User: The target is a DUF4249 family protein from a Saprospiraceae bacterium: MHLSPFIFNKQCYRFIYAMLAFALISCSKKDECPPDEILGNLSLDVNSVAYLPYNNIRFLEFVDAGAQNTATLYDPQSLIRDTSRTIVENICIEEEMRADRYYLAEHLTINYYDLDTSRKLRIIGNIGIVEDGLAKTSEPLDPVLYDELKLTVHRTNPSVSGAVASISFVASNRGNTARFSDTLLSKQNRYLLIPSVQINDSVYSDVYEYRNRDSIYFYFKPSVGIVAFRTIDNKWWNLHKKY

The starting design is a 94-residue minibinder: SLEEFVKKLEEGASFILKDVESGVEHEFDGEDVEVELLEKGKKYQVVEIEVDDDIYRFKVYETSKGKYYAINMRSQNNSLGLEENGFFKIEIVN

Computed backbone of the complex, before any changes:
Amino acid sequence: MHLSPFIFNKQCYRFIYAMLAFALISCSKKDECPPDEILGNLSLDVNSVAYLPYNNIRFLEFVDAGAQNTATLYDPQSLIRDTSRTIVENICIEEEMRADRYYLAEHLTINYYDLDTSRKLRIIGNIGIVEDGLAKTSEPLDPVLYDELKLTVHRTNPSVSGAVASISFVASNRGNTARFSDTLLSKQNRYLLIPSVQINDSVYSDVYEYRNRDSIYFYFKPSVGIVAFRTIDNKWWNLHKKY
Amino acid sequence: SLEEFVKKLEEGASFILKDVESGVEHEFDGEDVEVELLEKGKKYQVVEIEVDDDIYRFKVYETSKGKYYAINMRSQNNSLGLEENGFFKIEIVN
């Protein structure tokens, strides 16, 4: 008897051939991105956290001149502390897919909505760790990072032209100032600390002024938050109570 | 090519951004938009798009199939509500 049955077995080589075909299909990269790569963890600088002093505060009450009217803004979650991605490299972009190298970074967020649904005032804030993507020396394993406070005030219904006032502030340079791009340095030099200002019947010291050209839209004080803002009708509102 | 795509944007081509995650589309009329190339990388180009008071900065990429995608690096005034690090398909409209 010839031992050729397993040598000439068509089912055996078909099985081997099928396994090779599966391997080739598996190796043929179907225009897919590899998984993301987590490079590490980042924490906010301790001094940056003071720029969003809204822990356990669900309501912000503001009053106009003479406290004739109240504007109450509500955030049911108060200050949200979570983790965000500080993306430092996009390693793959394909048909509706992306893969990135990133750090898991501490992130703080607030989002206060006007209880008056016709007026639609809003205060949005976040602090995150951001790469200066235009910095020449920034690299994925040694990125040029800073802590950014972003504050946005809706001065009326956001569909109205000029209703949104938004500023980005370098809350911490993280020791990277010498590596910052010219673009970031130019923006950093625009923030003005005001020793004293009177808004309605209140006087504030050591507040940051948000100005767009000749218009001033709100004042912000670390460890307190937004102390005053101006609605589209040019009325000023003072922080009265946080709870 | 990516360089040719970005050049068309700078020359005032109209385009659509489609958010990959949400499916929301944003149309930009080239006559209302200013586009400026800020930087050329090996696999992307950085453009700044100004429309009304809004400023958006995107990294624009070309896929292996000749399609174009944009990642929102930063925004100012952001009246459109584009997500930071948001991922968009970008197409020129004729």

Where does it sit?

Model: All structures and binding outcomes here are computed predictions, not experimental measurements. The binder's sheet meets a target stretch where hydrophobic I93 precedes acidic E94, E95 and E96. Binder Y61, T63, Y69, I71 and F87 gather around I93, while binder S64 hydrogen-bonds to target E94. Elsewhere, binder R74 and E84 form salt bridges with target E148 and K150, respectively.

User: Call the best design so far the parent. How does E84V+F87L compare with it?

Model: This candidate ranks far worse. In the parent, E84 pairs with target K150, and F87 rests against target I93, E96, M97 and R98. Valine removes the charge and leucine the ring. Either could matter, but the candidate cannot be placed reliably, so its contacts are unknown.

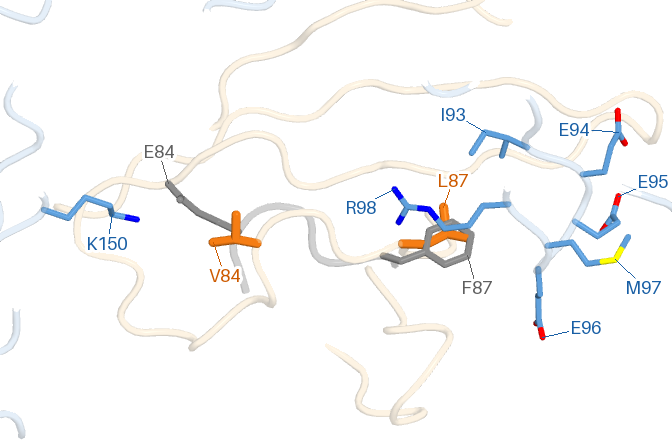
Binder E84V+F87L near target I93, R98 and K150, with old side chains gray, new ones orange and target residues blue. These views use one predicted model apiece and draw its polar contacts as dashes; a bond that most other predictions lack is treated as absent in the text.

User: What about T63R+F87M?

Model: Predicted affinity falls sharply, and no dependable binding arrangement emerges. The parent's T63 fits against target I93 and E94 and hydrogen-bonds to E95. Arginine may be too long there despite its complementary charge, or flexible methionine may substitute poorly for the ring.

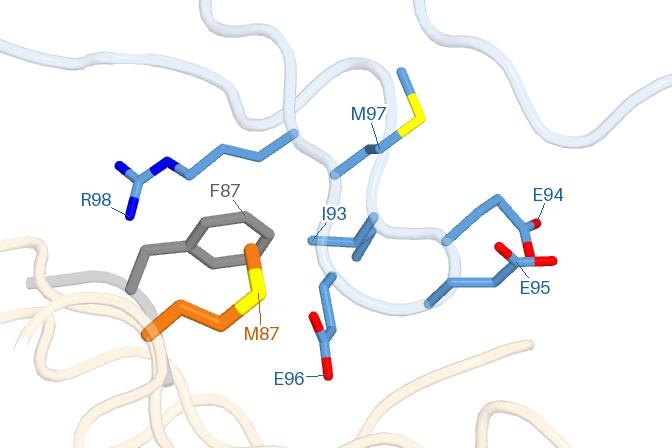
Binder F87M beside target I93, E96, M97 and R98.

User: And E39D+I71V?

Model: It is predicted to improve binding and becomes the parent. E39 only grazes target G133 and L134, whereas the shorter D39 settles against L134. V71 largely withdraws from target N90, I93 and R98, so the contacts of I71 appear dispensable. Neither replacement can be credited alone.

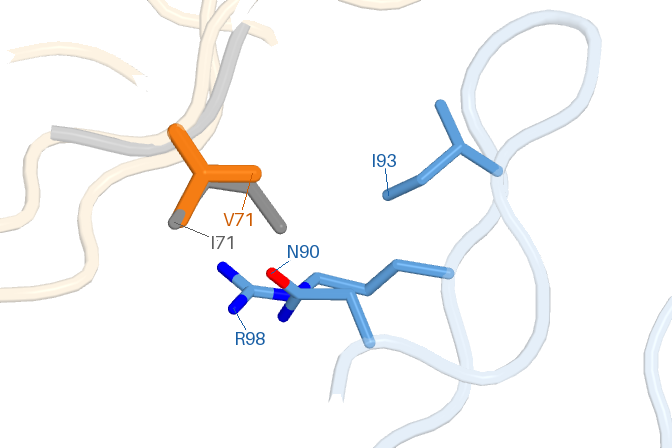
Binder I71V beside target N90, I93 and R98.

User: What does D53E+F87L do?

Model: It is predicted to be tolerated, without gain, so the parent stays. Lengthening binder D53 loses its hydrogen bond to target N212 and salt bridge with R213. L87 keeps target I93, E96 and R98 but loses M97. Leucine's acceptability here suggests that E84V contributes to the earlier drop, although the parents differ.

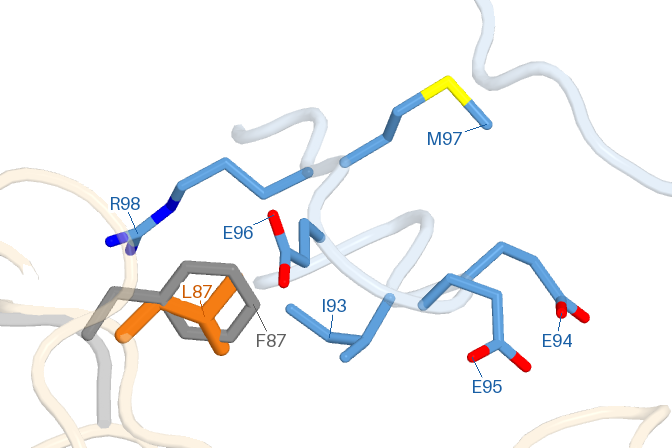
Binder F87L with target I93, E96, M97 and R98.

User: How does Y61F+S75D fare?

Model: It ranks about the same and is not kept. F61 still lies against target N90 and I93, but lacks the hydroxyl for a hydrogen bond to N90, which binder K59 now supplies. D75 turns a faint contact with target K150 into a salt bridge, with no net benefit for the pair.

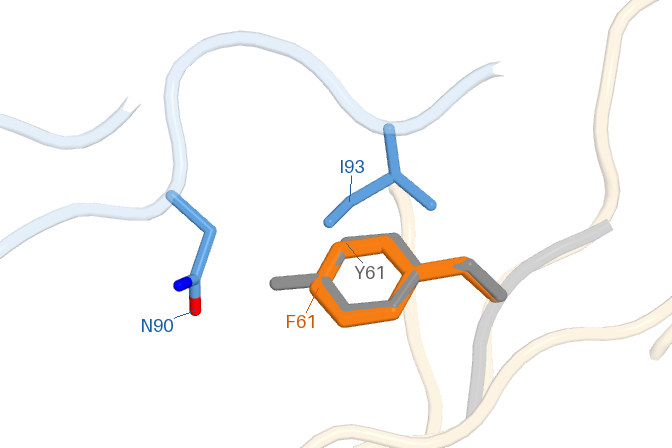
Binder Y61F beside target N90 and I93.

User: What happens with Q76P+N77F?

Model: It is predicted to impair binding. Position 76 stays marginal to the interface, while F77 exchanges a hydrogen bond to the target's S166 backbone for contact with S166, R190 and Y210. That lost bond, or proline straining the binder's strand, may outweigh new hydrogen bonds from binder R74 to target Y146 and S168.

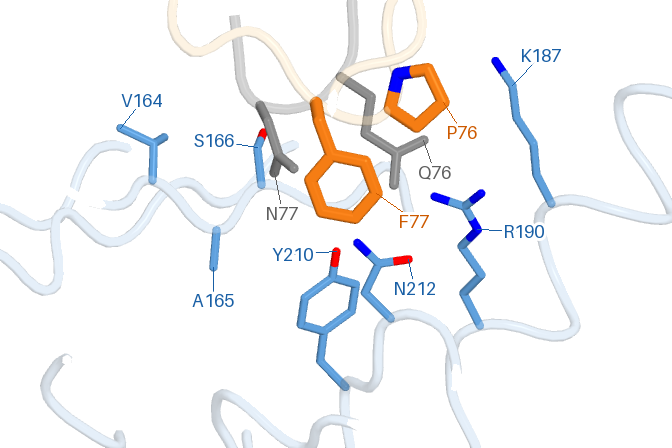
Binder Q76P+N77F near target S166, R190 and Y210.

User: And R57F+S64R?

Model: Predicted affinity is essentially unchanged, so the parent remains. Position 57 shifts from target L134 to T183 and K187 in a helix. R64 gives up serine's hydrogen bonds to target E94 but forms a salt bridge with target D31. These exchanges may roughly cancel.

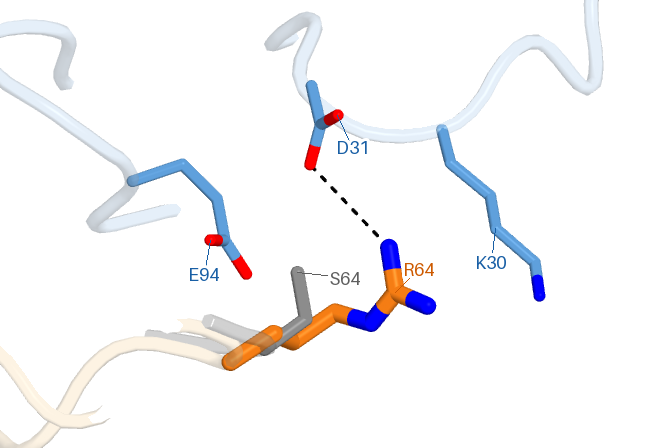
Binder S64R near target D31 and E94.

User: How about T63L+N77V?

Model: It is predicted to destabilize the complex severely. L63 contacts target I93, E94 and E95 but loses the hydrogen bond to E95, and V77 loses the one to target S166. Binder S64 also loses its backbone bond to E94. Nonpolar contact seems a poor substitute for these polar links.

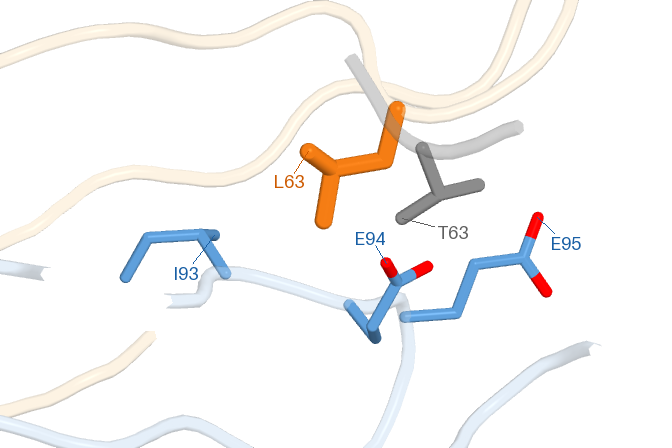
Binder T63L beside target I93, E94 and E95.

User: What comes of R57Q+R74K?

Model: It ranks level with the parent and is set aside. Q57 loosens the contact with target L134. The parent's R74 lies against target V130, near the like charge of K150, whereas K74 hydrogen-bonds to target Y146 and pairs with E148. Either positive side chain appears workable there.

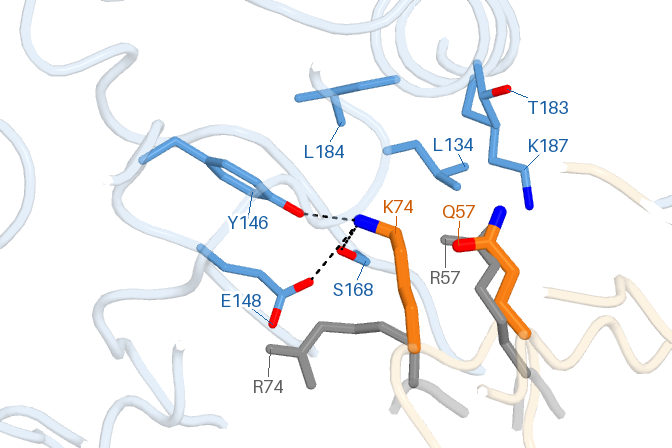
Binder R57Q+R74K near target L134, Y146, E148 and K187.

User: And T63Q+S64T?

Model: It is predicted to be highly damaging. Q63 hydrogen-bonds to target E94 instead of E95, and T64 has no lasting target contact, losing serine's bonds to E94. Both replacements are polar, so side-chain length and branching probably matter where this binder strand becomes a loop.

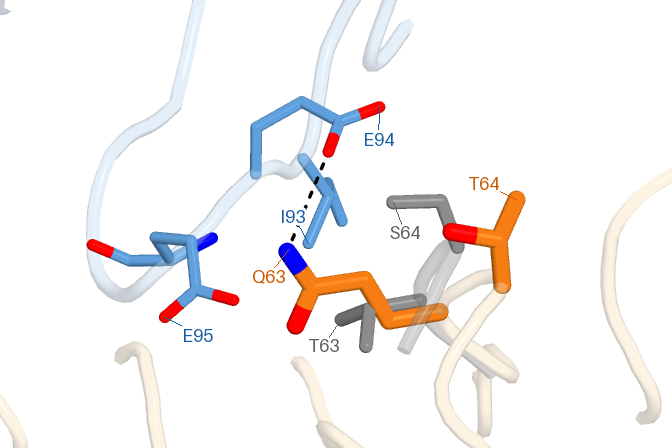
Binder T63Q+S64T beside target I93, E94 and E95.

User: What does R57V+F87I give?

Model: Predicted affinity falls steeply. V57 loses target L134, and I87 retains only target R98 from the ring's contacts. Binder Y69 also loses its hydrogen bond to the target's E96 backbone. Isoleucine branches closer to the backbone than leucine and may cover this patch poorly, though R57V could contribute.

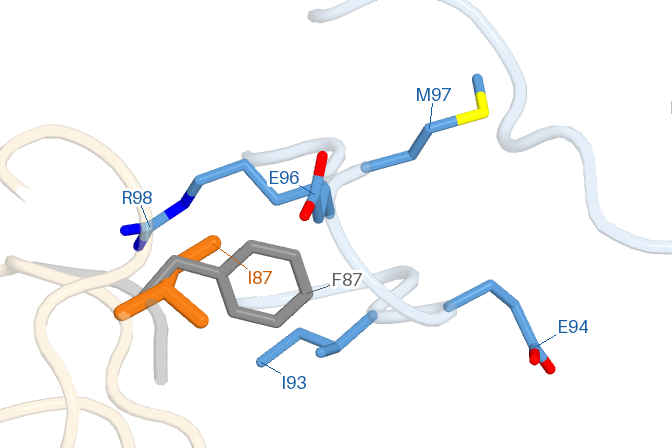
Binder F87I near target I93, E96, M97 and R98.

User: And Y69E+F87V?

Model: It ranks far worse, with no trustworthy placement on the target. The parent's Y69 and F87 together cover target I93 and E95 through R98. Removing both rings plausibly dismantles that surface, and glutamate could repel target E95 and E96.

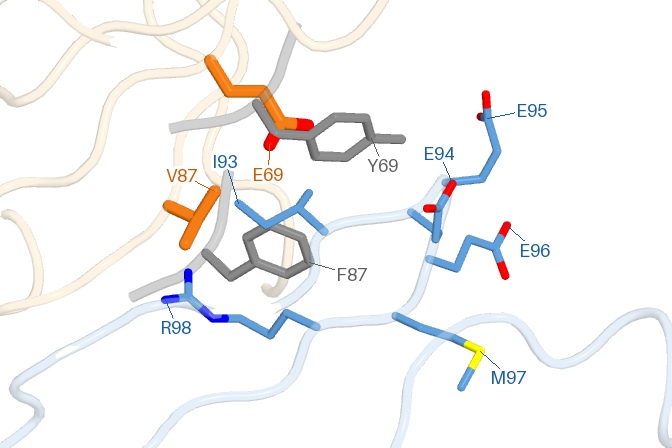
Binder Y69E+F87V with target I93 through R98.

User: How does Y61F+K67S compare?

Model: It is predicted to be advantageous, and both replacements enter the parent. K67 simply leans on target E95, whereas S67 hydrogen-bonds to it. F61 again keeps target N90 and I93 while binder K59 takes over the bond to N90, and binder S64 gains one to target D31. Since Y61F brings no gain alongside S75D, K67S is the likelier contributor, though it never appears alone.

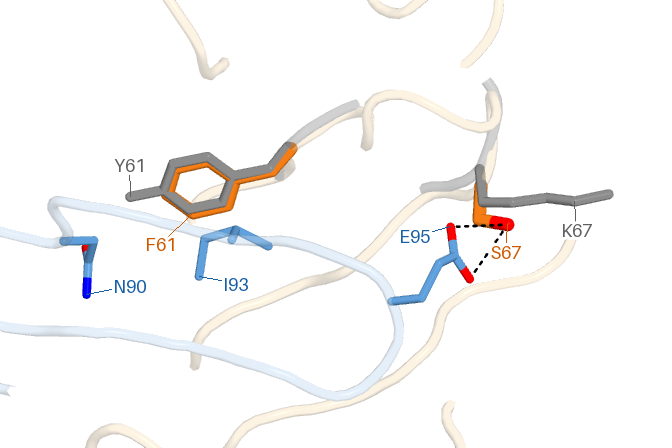
Binder Y61F+K67S beside target N90, I93 and E95.

User: What about F61L+S64R?

Model: It is predicted to impair binding greatly. L61 keeps target I93 but loses N90, and R64 swaps hydrogen bonds to target D31 and E94 for salt bridges. S64R is tolerated with R57F in the earlier parent, which casts suspicion on losing the ring, although serine may matter more in this parent.

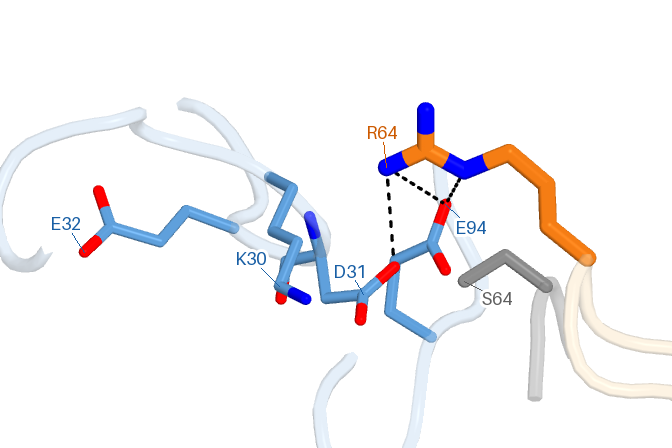
Binder S64R with target D31, E32 and E94.

User: And L38I+T63S?

Model: It ranks worse. Position 38 only brushes target L134 either way. S63 preserves the hydrogen bond to target E95 and contact with E94, but fits less closely against E95. Threonine's methyl group may therefore be useful, though an effect of L38I cannot be excluded.

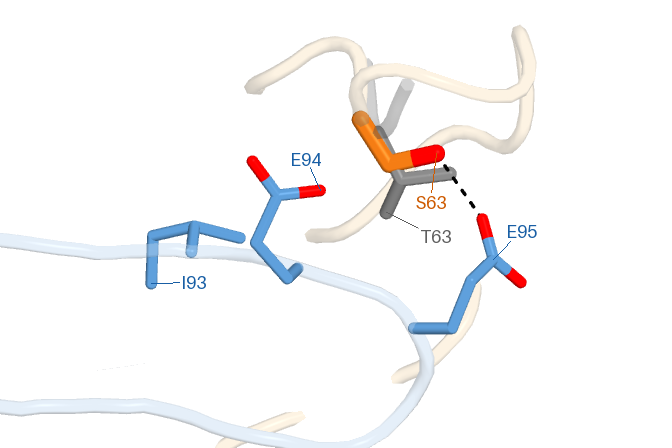
Binder T63S beside target I93, E94 and E95.

User: What does K18R+D53E change?

Model: It is predicted to be tolerated, leaving the parent in place. Unlike K18, R18 reaches target E96 for a salt bridge. E53 trades its links to target N212 and R213 for a hydrogen bond to Y217, so gains and losses may balance.

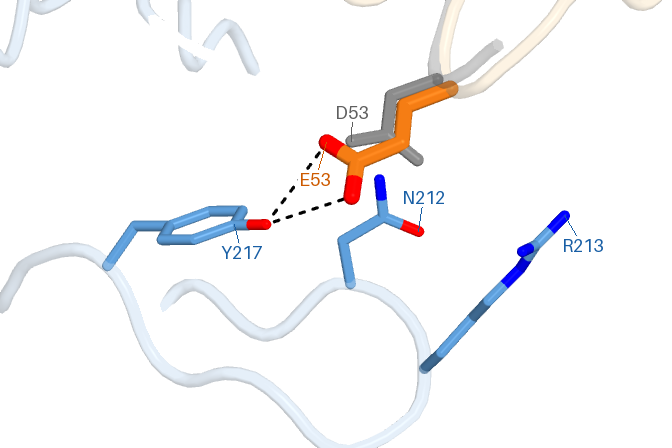
Binder D53E near target N212, R213 and Y217.

User: How does D39A+G86A fare?

Model: Predicted affinity falls. A39 loses aspartate's salt bridge with target K136 and most of its contact with L134, while position 86 only skims target R98 before and after. The missing carboxylate is a plausible cause, but replacing glycine could also strain the binder.

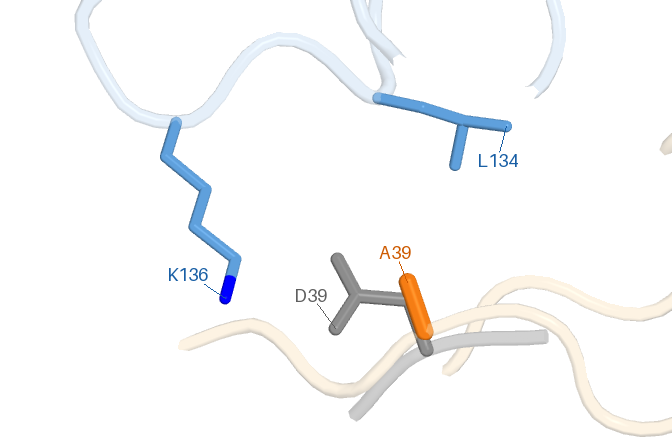
Binder D39A beside target L134 and K136.

User: Which design is best overall?

Model: The one carrying E39D+Y61F+K67S+I71V, which ranks far better than the start and has a confidently predicted interface: SLEEFVKKLEEGASFILKDVESGVEHEFDGEDVEVELLDKGKKYQVVEIEVDDDIYRFKVFETSKGSYYAVNMRSQNNSLGLEENGFFKIEIVN

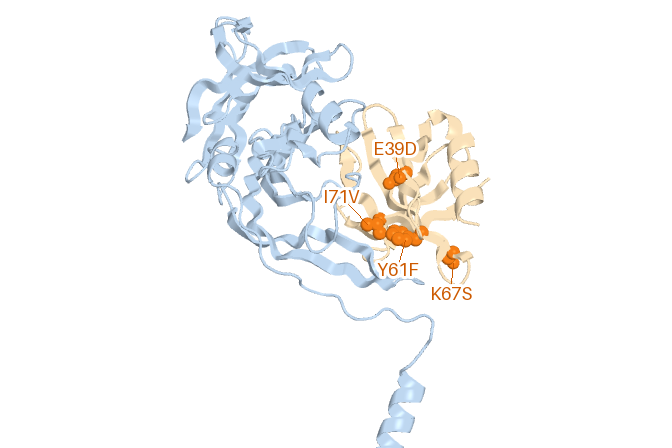
The final complex, with the target pale blue, the binder pale orange and side chains differing from the start as orange spheres.

User: What does this target want from a binder?

Model: The predictions favor aromatic binder residues at 61, 69 and 87 around target I93. Position 61 can do without a hydroxyl, leucine appears acceptable at 87, and valine suffices at 71. Against target E94 and E95, they favor small hydroxyl side chains: binder T63, S64 and S67.

Further out, the favored design pairs binder D39 with target K136, binder E84 with target K150, and a positive residue at 74 with target E148, while binder N77 hydrogen-bonds to the target's S166 backbone. Binder position 53 seems more forgiving.

Because the replacements come in pairs, these preferences are inferences. They argue against bulk at 63, nonpolar residues at 77, valine or isoleucine at 87, and removing the rings at 61 and 69 or the acids at 39 and 84. An added salt bridge does not reliably raise predicted affinity, and a close fit around target I93 through R98 appears to matter more.